# Exploring a minibinder interface one side chain at a time

The target is a bacterial gamma-butyrobetaine hydroxylase-like N-terminal domain-containing protein.

Target sequence: MPLMPQKLDFINPFDFKILWNDSHESVYHSRNVRLECPCAKCVNEFTREKMLDPDSIAMDVHPIKLDYVGRYALLIKWSDSHDTGYYTFDHLRTLCECEHCKKPA

Starting minibinder, 78 residues: GEEEEEEFAERQLRNMSRLIRSLAEQHPEEFAELAREMEEEMREFRRRGGKSKKKVKKFLAKMRKKIRKFWAKVKANQ

This is the structural model for those sequences.
């Protein structure tokens, strides 16, 4: 069964959560999701190096709008006007910050 | 250098001021008192010299914590 969100809720302007179809609830700090934007402006498509300077991103950056893209990704428009990031659901699941998922391996 | 830290501070504080204003416009009755308090703290912080990136990040974390507490209180009343 492909990973799919069942519900997405904002906790506050800086934090949101996703309930997945496997019943796991992911918690996200929005700035960390922004720092992991996979688009070609943020990641060099040939070298896979992050091109983003973290200090150039507002400490209070947050989502303005969220759109589902097909059945596989979320498009996030950010408060810094960045809107080119397509986050696959698999990628978002790897970014989960819940207490269980953020423990080191 | 000191110039890079001043530019960082100005940029980040401007961003927070913009957010405070936006939240006050969206929630004029509920957020207005907190917005005034936060803007006063922002003005006081701006008057101090020698602001490192670490001090700015710590101050902004305090501001974000105030906003988080406000949201938790609003949701608890719903």
């Amino acid at each position: 069964m492909p990973l799919m969100p069942q519900k997405l809720d904002f906790i506050n302007p800086f934090d949101f959560k996703i309930l997945w179809n496997d019943s796991h609830e992911s918690v996200y700090h929005s700035r960390n999701v922004r720092l992991e934007c996979p688009c070609a402006k943020c990641v060099n498509e040939f070298t896979r190096e992050k091109m983003l300077d973290p200090d150039s991103i507002a400490m209070d950056v947050h989502p303005i709008k969220l759109d589902y893209v097909g059945r596989y990704a979320l498009l996030i428009k950010w408060s810094d006007s960045h809107d080119t990031g397509y986050y696959t659901f698999d990628h978002l699941r790897t970014l989960c910050e819940c207490e269980h998922c953020k423990k080191p391996a | 250098g000191e110039e890079e830290e001043e530019e960082f501070a100005e940029r980040q504080l401007r961003n927070m001021s913009r957010l405070i204003r936006s939240l006050a416009e969206q929630h004029p009755e509920e957020f207005a008192e907190l917005a005034r308090e936060m803007e006063e703290e922002m003005r006081e912080f701006r008057r101090r010299g020698g602001k490192s990136k670490k001090k700015v990040k710590k101050f902004l974390a305090k501001m974000r914590k105030k906003i988080r507490k406000f949201w938790a209180k609003v949701k608890a009343n719903q």

All structures and changes in binding described here are computational predictions, not laboratory measurements.

## The binder's first and third helices

The first design makes the replacement Gln12Asn in the binder's first helix, and predicted binding is improved. Like glutamine, asparagine rests against target Ala58 and hydrogen-bonds to the backbone of target Met59. The differences lie around it: binder Arg11 and Asn15 gain hydrogen bonds to the target backbone at Ser56 and Asp60, respectively, while some contacts drop away, including a salt bridge from binder Lys57 to target Asp55. The shorter amide may let the helix settle more snugly along this stretch. This design becomes the baseline.

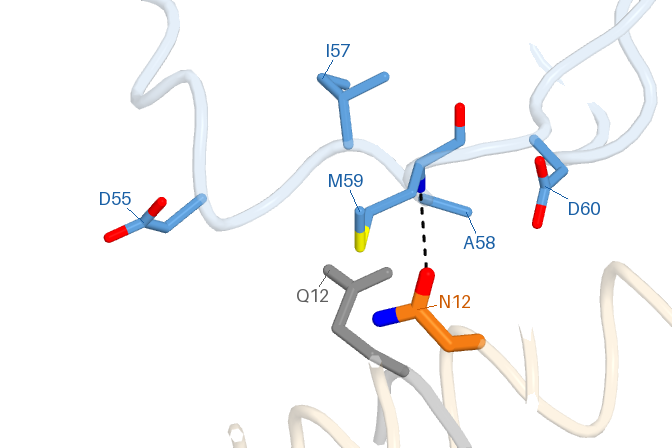
Gln12Asn, with the old side chain in gray, the new one in orange, and target residues including Ala58, Met59 and Asp60 in blue. Here and below, any dashes link polar atoms that lie close in one sampled model; the text goes by what most predictions agree on, which may be fewer bonds.

In the third helix, Arg68Ala sharply reduces predicted binding. Arginine lies against the ring of target Phe14, whereas alanine touches the target's Asn12 instead. Although a few contacts form elsewhere, the binder's Asn12 and Asn15 both lose touch with target Ala58, and the hydrogen bond from binder Asn15 to target Asp60 disappears. The long side chain may help position the whole binder, and it stays.

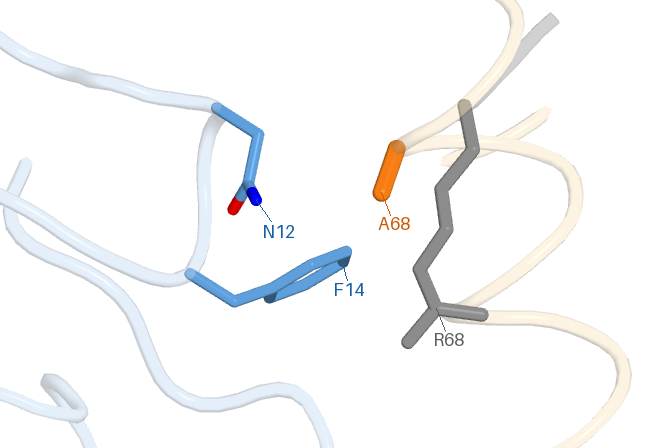
Arg68Ala beside target Asn12 and Phe14.

With Met16Arg, in the first helix, the modelled interface deteriorates severely. Methionine sits against target Asp60, so a positive charge might seem a natural partner. Yet the variant cannot be placed reliably on the target, leaving no new contacts to inspect. Perhaps there is too little room for arginine's large charged tip.

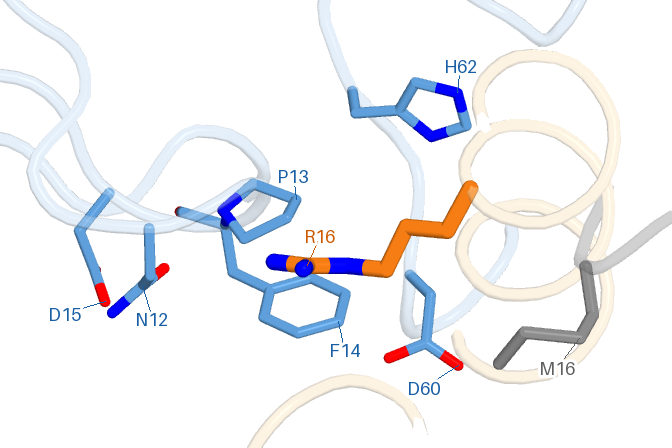
Met16Arg overlaid on the baseline pose, near target Phe14, Asp60 and His62.

The third-helix replacement Arg64Phe has a strongly negative predicted effect. Arginine does two jobs here, contacting target Phe14 and Asp60 while also forming a salt bridge with the latter. Phenylalanine offers a nonpolar surface, but lacks both the charge and the flexibility. That may be why no dependable binding arrangement emerges.

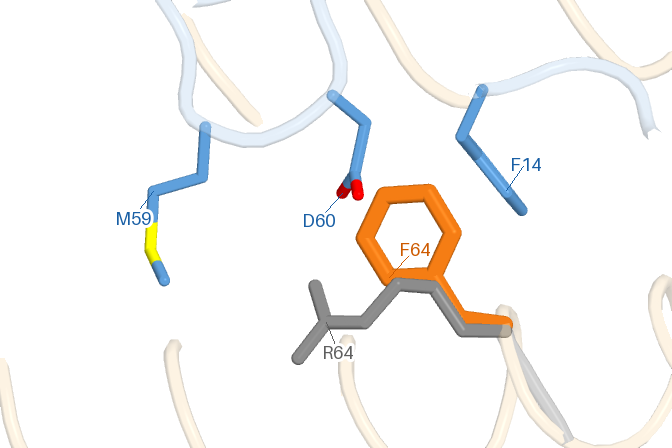
Arg64Phe superimposed on the baseline pose, with target Phe14, Met59 and Asp60.

A design carrying Phe8His, early in the first helix, is expected to be a much weaker binder. Phenylalanine only grazes target Asp55 and Met59, yet with the smaller, more polar ring the binder's placement becomes uncertain. Such light contacts do not explain so large an effect.

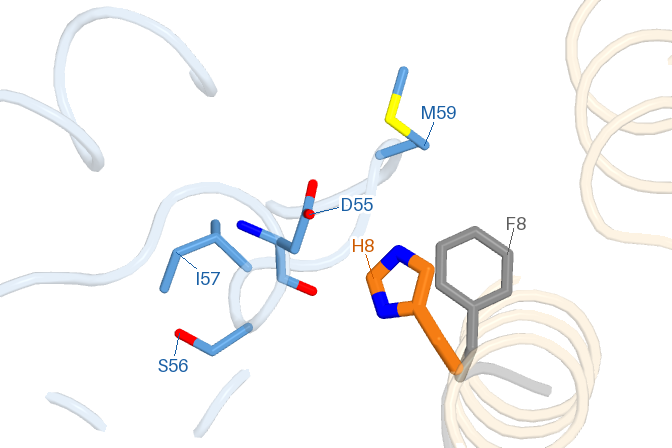
Phe8His with target Asp55, Ser56, Ile57 and Met59.

Back in the third helix, Arg68Asp greatly reduces predicted binding. Where arginine leans on target Phe14, aspartate yields no trustworthy model of the complex. Since alanine also fares poorly, the simplest inference is that this position needs arginine's reach, its positive charge, or both.

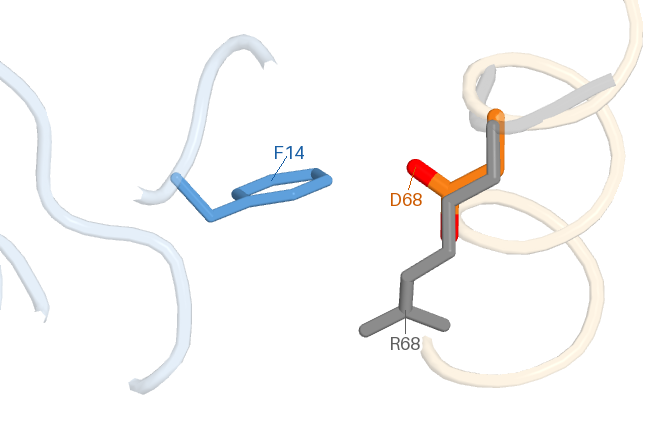
Arg68Asp laid onto the baseline pose beside target Phe14.

Replacing the binder's new first-helix asparagine, Asn12Asp, makes the modelled interface deteriorate markedly. Aspartate keeps the hydrogen bond to the backbone of target Met59, but its packing shifts from target Ala58 to Met59. Binder Asn15 loses its hydrogen bonds to target Asp60 and Ser79, and a salt bridge gained between binder Arg68 and target Asp15 does not compensate. The two side chains are nearly the same size, so a negative charge near the target's acidic residues is a likely cause. The baseline keeps asparagine.

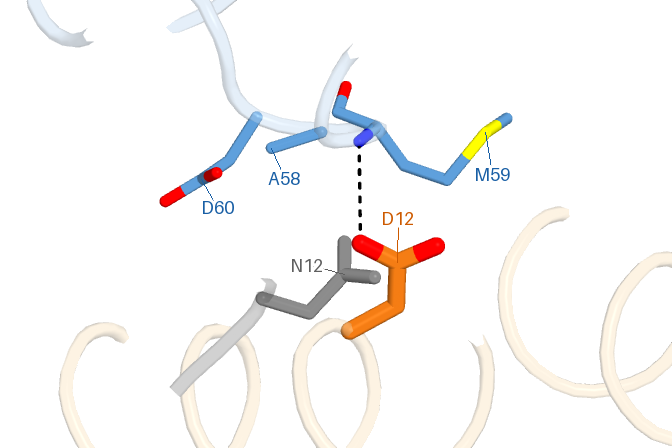
Binder Asn12Asp with target Ala58, Met59 and Asp60.

## Along the first helix and around target Asp60

Glu25Lys reverses a charge farther along the first helix and leaves predicted binding essentially unchanged. Neither side chain makes a lasting contact with the target, which probably explains the tolerance. Binder Lys75 gains a hydrogen bond to the backbone of target Phe10 without evident benefit, and the replacement is not carried forward.

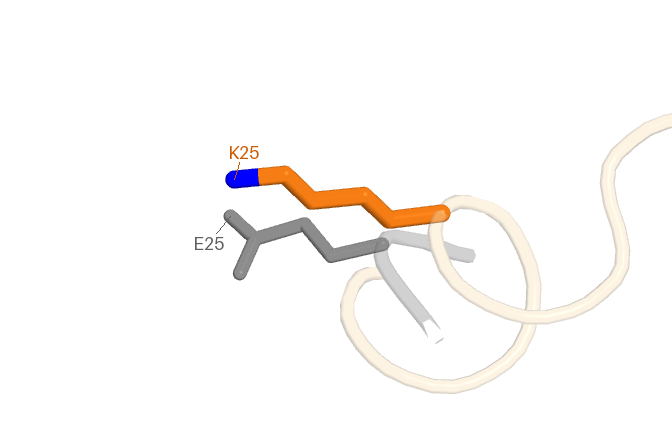
Glu25Lys, with no target residue close enough to be drawn.

For Asn15Ser, in the middle of the same helix, the predicted effect is positive. Asparagine touches target Ala58 and hydrogen-bonds to target Ser79 and the Asp60 backbone. Serine trades these for a hydrogen bond to the Asp60 side chain, a good acceptor for its hydroxyl. The backbone of binder Met16 now bonds to that same aspartate, and binder Leu19 comes into contact with it. Binder Arg64 loses its salt bridge there but gains contact with target Met59. A smaller residue seems to let the target's carboxylate nestle against the helix. This design is the new baseline.

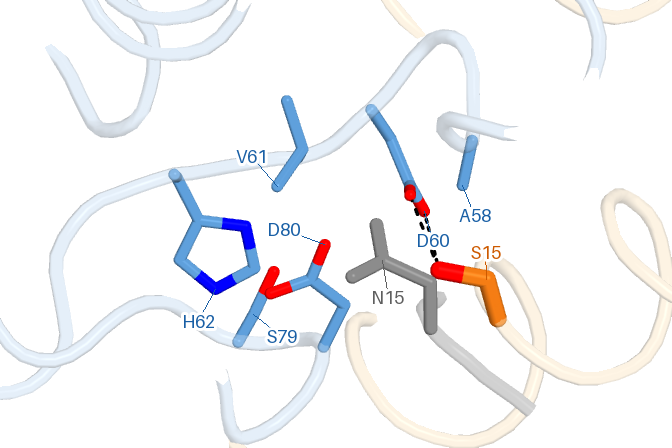
Asn15Ser among target residues including Ala58, Asp60, His62 and Ser79.

Predicted binding falls steeply with Arg64Trp in the third helix. The baseline arginine fits against target Phe14, Met59 and Asp60, while the tryptophan variant has no well-defined position on the target. Because the salt bridge is already absent from this baseline, its loss cannot account for both aromatic results. More likely, the site suits a slender, flexible, positive side chain over a rigid ring.

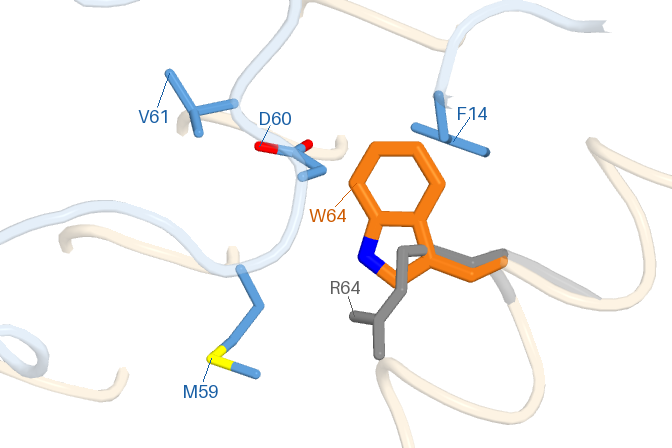
Arg64Trp overlaid on the baseline pose, with target Phe14, Met59, Asp60 and Val61.

Ser22Gln, in the first helix, has a roughly neutral predicted effect. Serine has no persistent partner on the target, and the longer glutamine finds none either. The baseline retains serine.

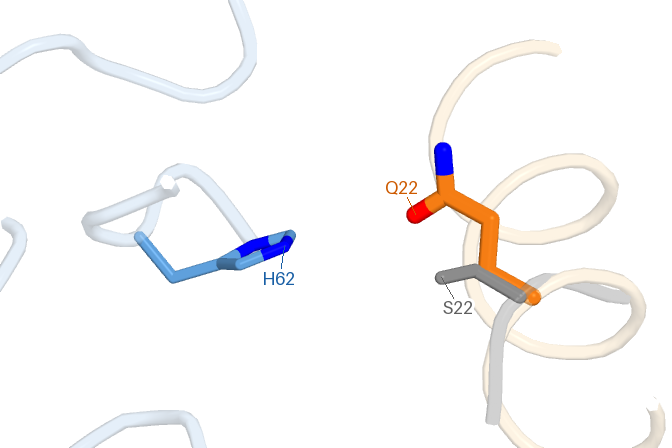
Ser22Gln with target His62.

One helical turn earlier, Leu19Gly is expected to give a far weaker binder. Leucine spans target Phe14, Asp60 and His62, and without it the complex cannot be modelled with confidence. Glycine removes that packing surface and also tends to loosen helices, so either effect could contribute.

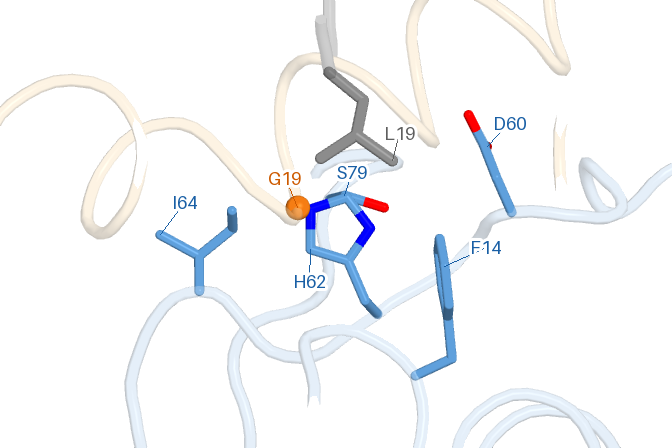
Leu19Gly placed on the baseline pose, near target Phe14, Asp60 and His62.

## The target's short helix at Asp55 and Ser56

Arg11Glu, in the binder's first helix, strongly reduces predicted binding. Arginine hydrogen-bonds to the backbone of target Asp55 and Ser56 and lies against the serine. Glutamate holds no stable contact, and binder Arg64 also loses touch with target Asp60. The likely problem is that a carboxylate cannot donate hydrogen bonds to backbone carbonyls, and it may be repelled by target Asp55 as well.

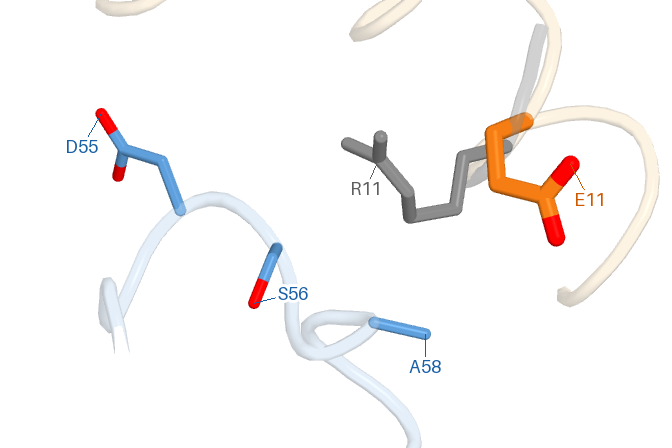
Arg11Glu with target Asp55, Ser56 and Ala58.

The modelled interface deteriorates with the third-helix replacement Lys57Asn, though less severely. In the current baseline, lysine forms a salt bridge with target Asp55 and runs alongside target Met59. The short, neutral asparagine loses the bridge and only brushes the methionine, while binder Arg64 loses contact with target Met59 and Asp60. Both length and charge appear useful, and lysine stays.

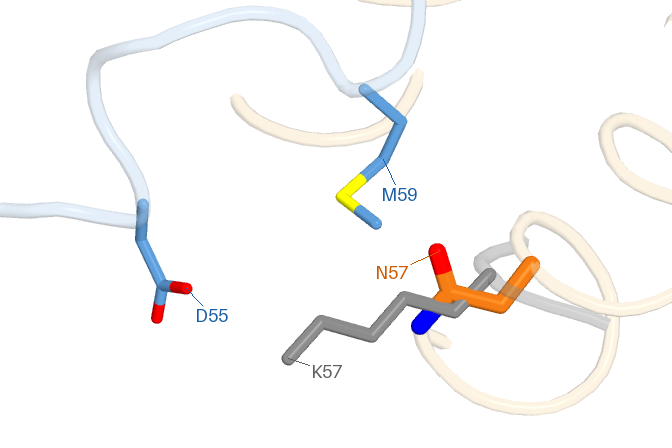
Lys57Asn beside target Asp55 and Met59.

## Around target Pro13, Phe14 and Met59

Ile67Trp, in the third helix, has a large negative effect on predicted binding. Isoleucine sits against target Pro13 and Phe14, a nonpolar patch on a loop. Tryptophan is also hydrophobic, but the variant finds no reliable fit, suggesting that its double ring is too bulky.

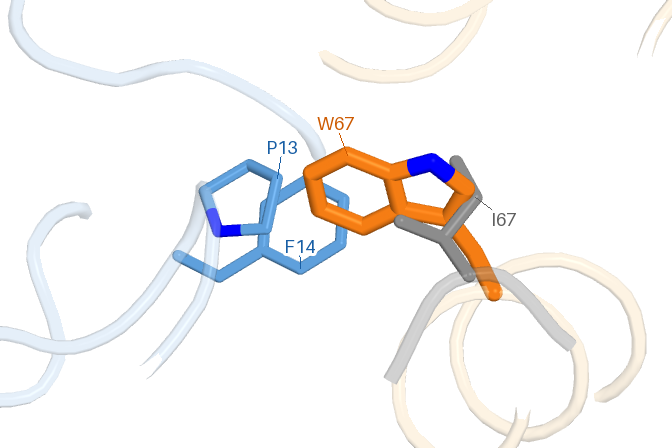
Ile67Trp superimposed on the baseline pose, with target Pro13 and Phe14.

At the same position, Ile67Val leaves predicted binding about the same. Valine is one carbon smaller and still reaches both target Pro13 and Phe14. Taken with the tryptophan result, this points to a spot that tolerates light trimming but not much extra bulk. Isoleucine remains in the baseline.

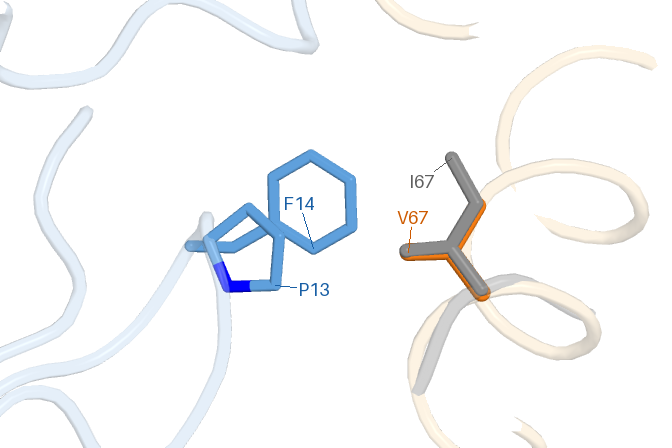
Ile67Val beside target Pro13 and Phe14.

With Leu23Pro in the first helix, the design is expected to bind much more weakly. Leucine makes only glancing contact with target Pro13, yet the variant's position on the target is unresolved. The cause is probably structural, since proline lacks the backbone hydrogen that a helix needs and can introduce a kink.

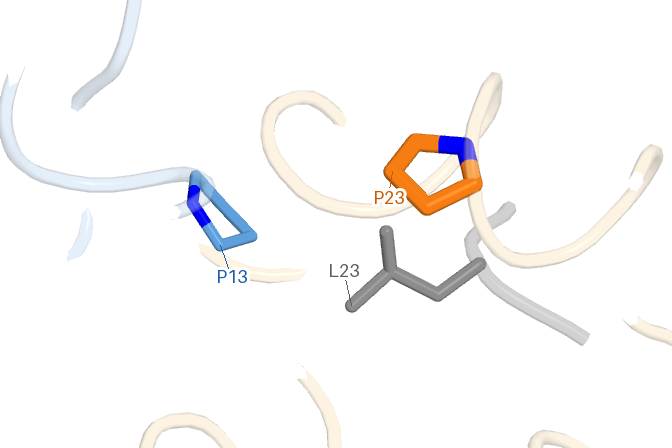
Leu23Pro laid onto the baseline pose near target Pro13.

Leu19Lys, also in the first helix, reduces predicted binding drastically. Leucine's contacts with target Phe14, Asp60 and His62 give way to an uncertain complex, even though lysine could in principle pair with the aspartate. Unlike glycine, lysine is comfortable in helices, so the two results together suggest that leucine's nonpolar packing matters in its own right.

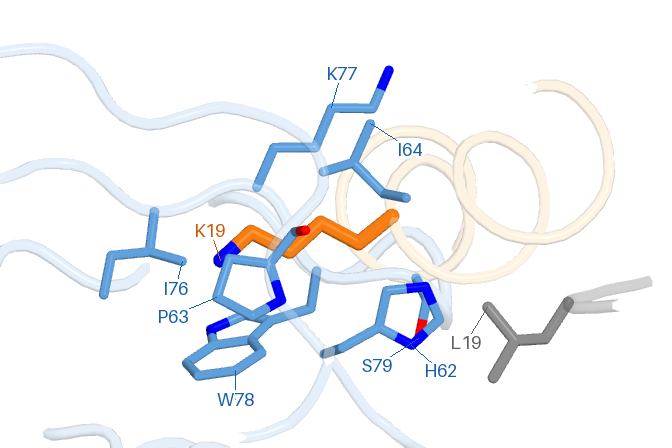
Leu19Lys overlaid on the baseline pose, with target residues including His62, Ile64 and Ser79.

The third-helix replacement Leu60Met improves the modelled interface. Leucine contacts only target Met59, whereas methionine keeps that contact and extends to target Asp60. The binder's Asn12 also regains the contact with target Ala58 that it lost with Asn15Ser. A longer, unbranched side chain plausibly follows the contour of this loop better, and the replacement joins the baseline.

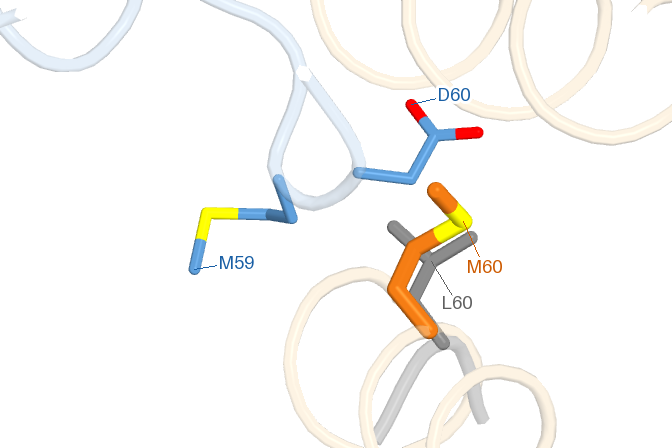
Binder Leu60Met with target Met59 and Asp60.

## The whole interface

The best design combines Gln12Asn, Asn15Ser and Leu60Met, and is expected to be a much stronger binder than the starting one.

Final sequence: GEEEEEEFAERNLRSMSRLIRSLAEQHPEEFAELAREMEEEMREFRRRGGKSKKKVKKFMAKMRKKIRKFWAKVKANQ

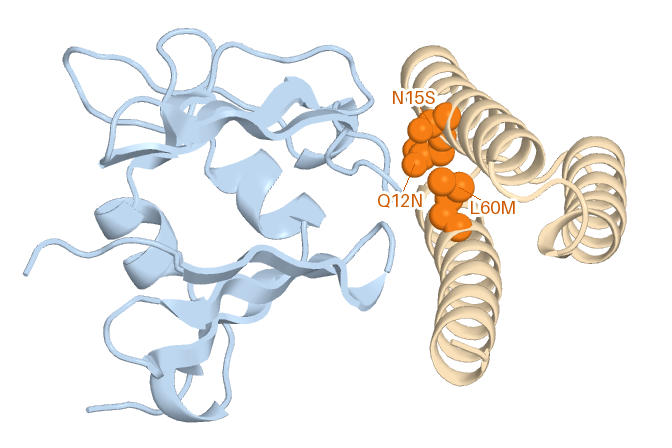
The final complex, with the target in pale blue, the binder in pale orange, and the side chains from Gln12Asn, Asn15Ser and Leu60Met as orange spheres.

The predictions favor a binder that fits closely around the target's Ala58, Met59 and Asp60. That means small, neutral hydrogen-bonding residues at binder positions 12 and 15, asparagine and serine respectively, with flexible methionines at 16 and 60. Near target Asp55, they favor long, positive side chains: binder Arg11 for backbone hydrogen bonds and Lys57 for a salt bridge. Binder Phe8 is also preferred over histidine there.

Around target Pro13 and Phe14, the modelled interface relies on binder Leu19, a compact isoleucine or valine at 67, and the long arginines at 64 and 68. Binder Lys53, Trp71 and Lys75 also contact the target, but their importance is untested, while positions 22 and 25 tolerate the replacements tried.

The predictions argue against acidic residues at binder positions 11, 12 and 68, short side chains at 57 and 68, aromatic rings at 64 and 67, and helix breakers at 19 and 23. Nor does an acidic target surface welcome positive charge everywhere: at binder positions 16 and 19, right beside target Asp60, they favor keeping the nonpolar side chains.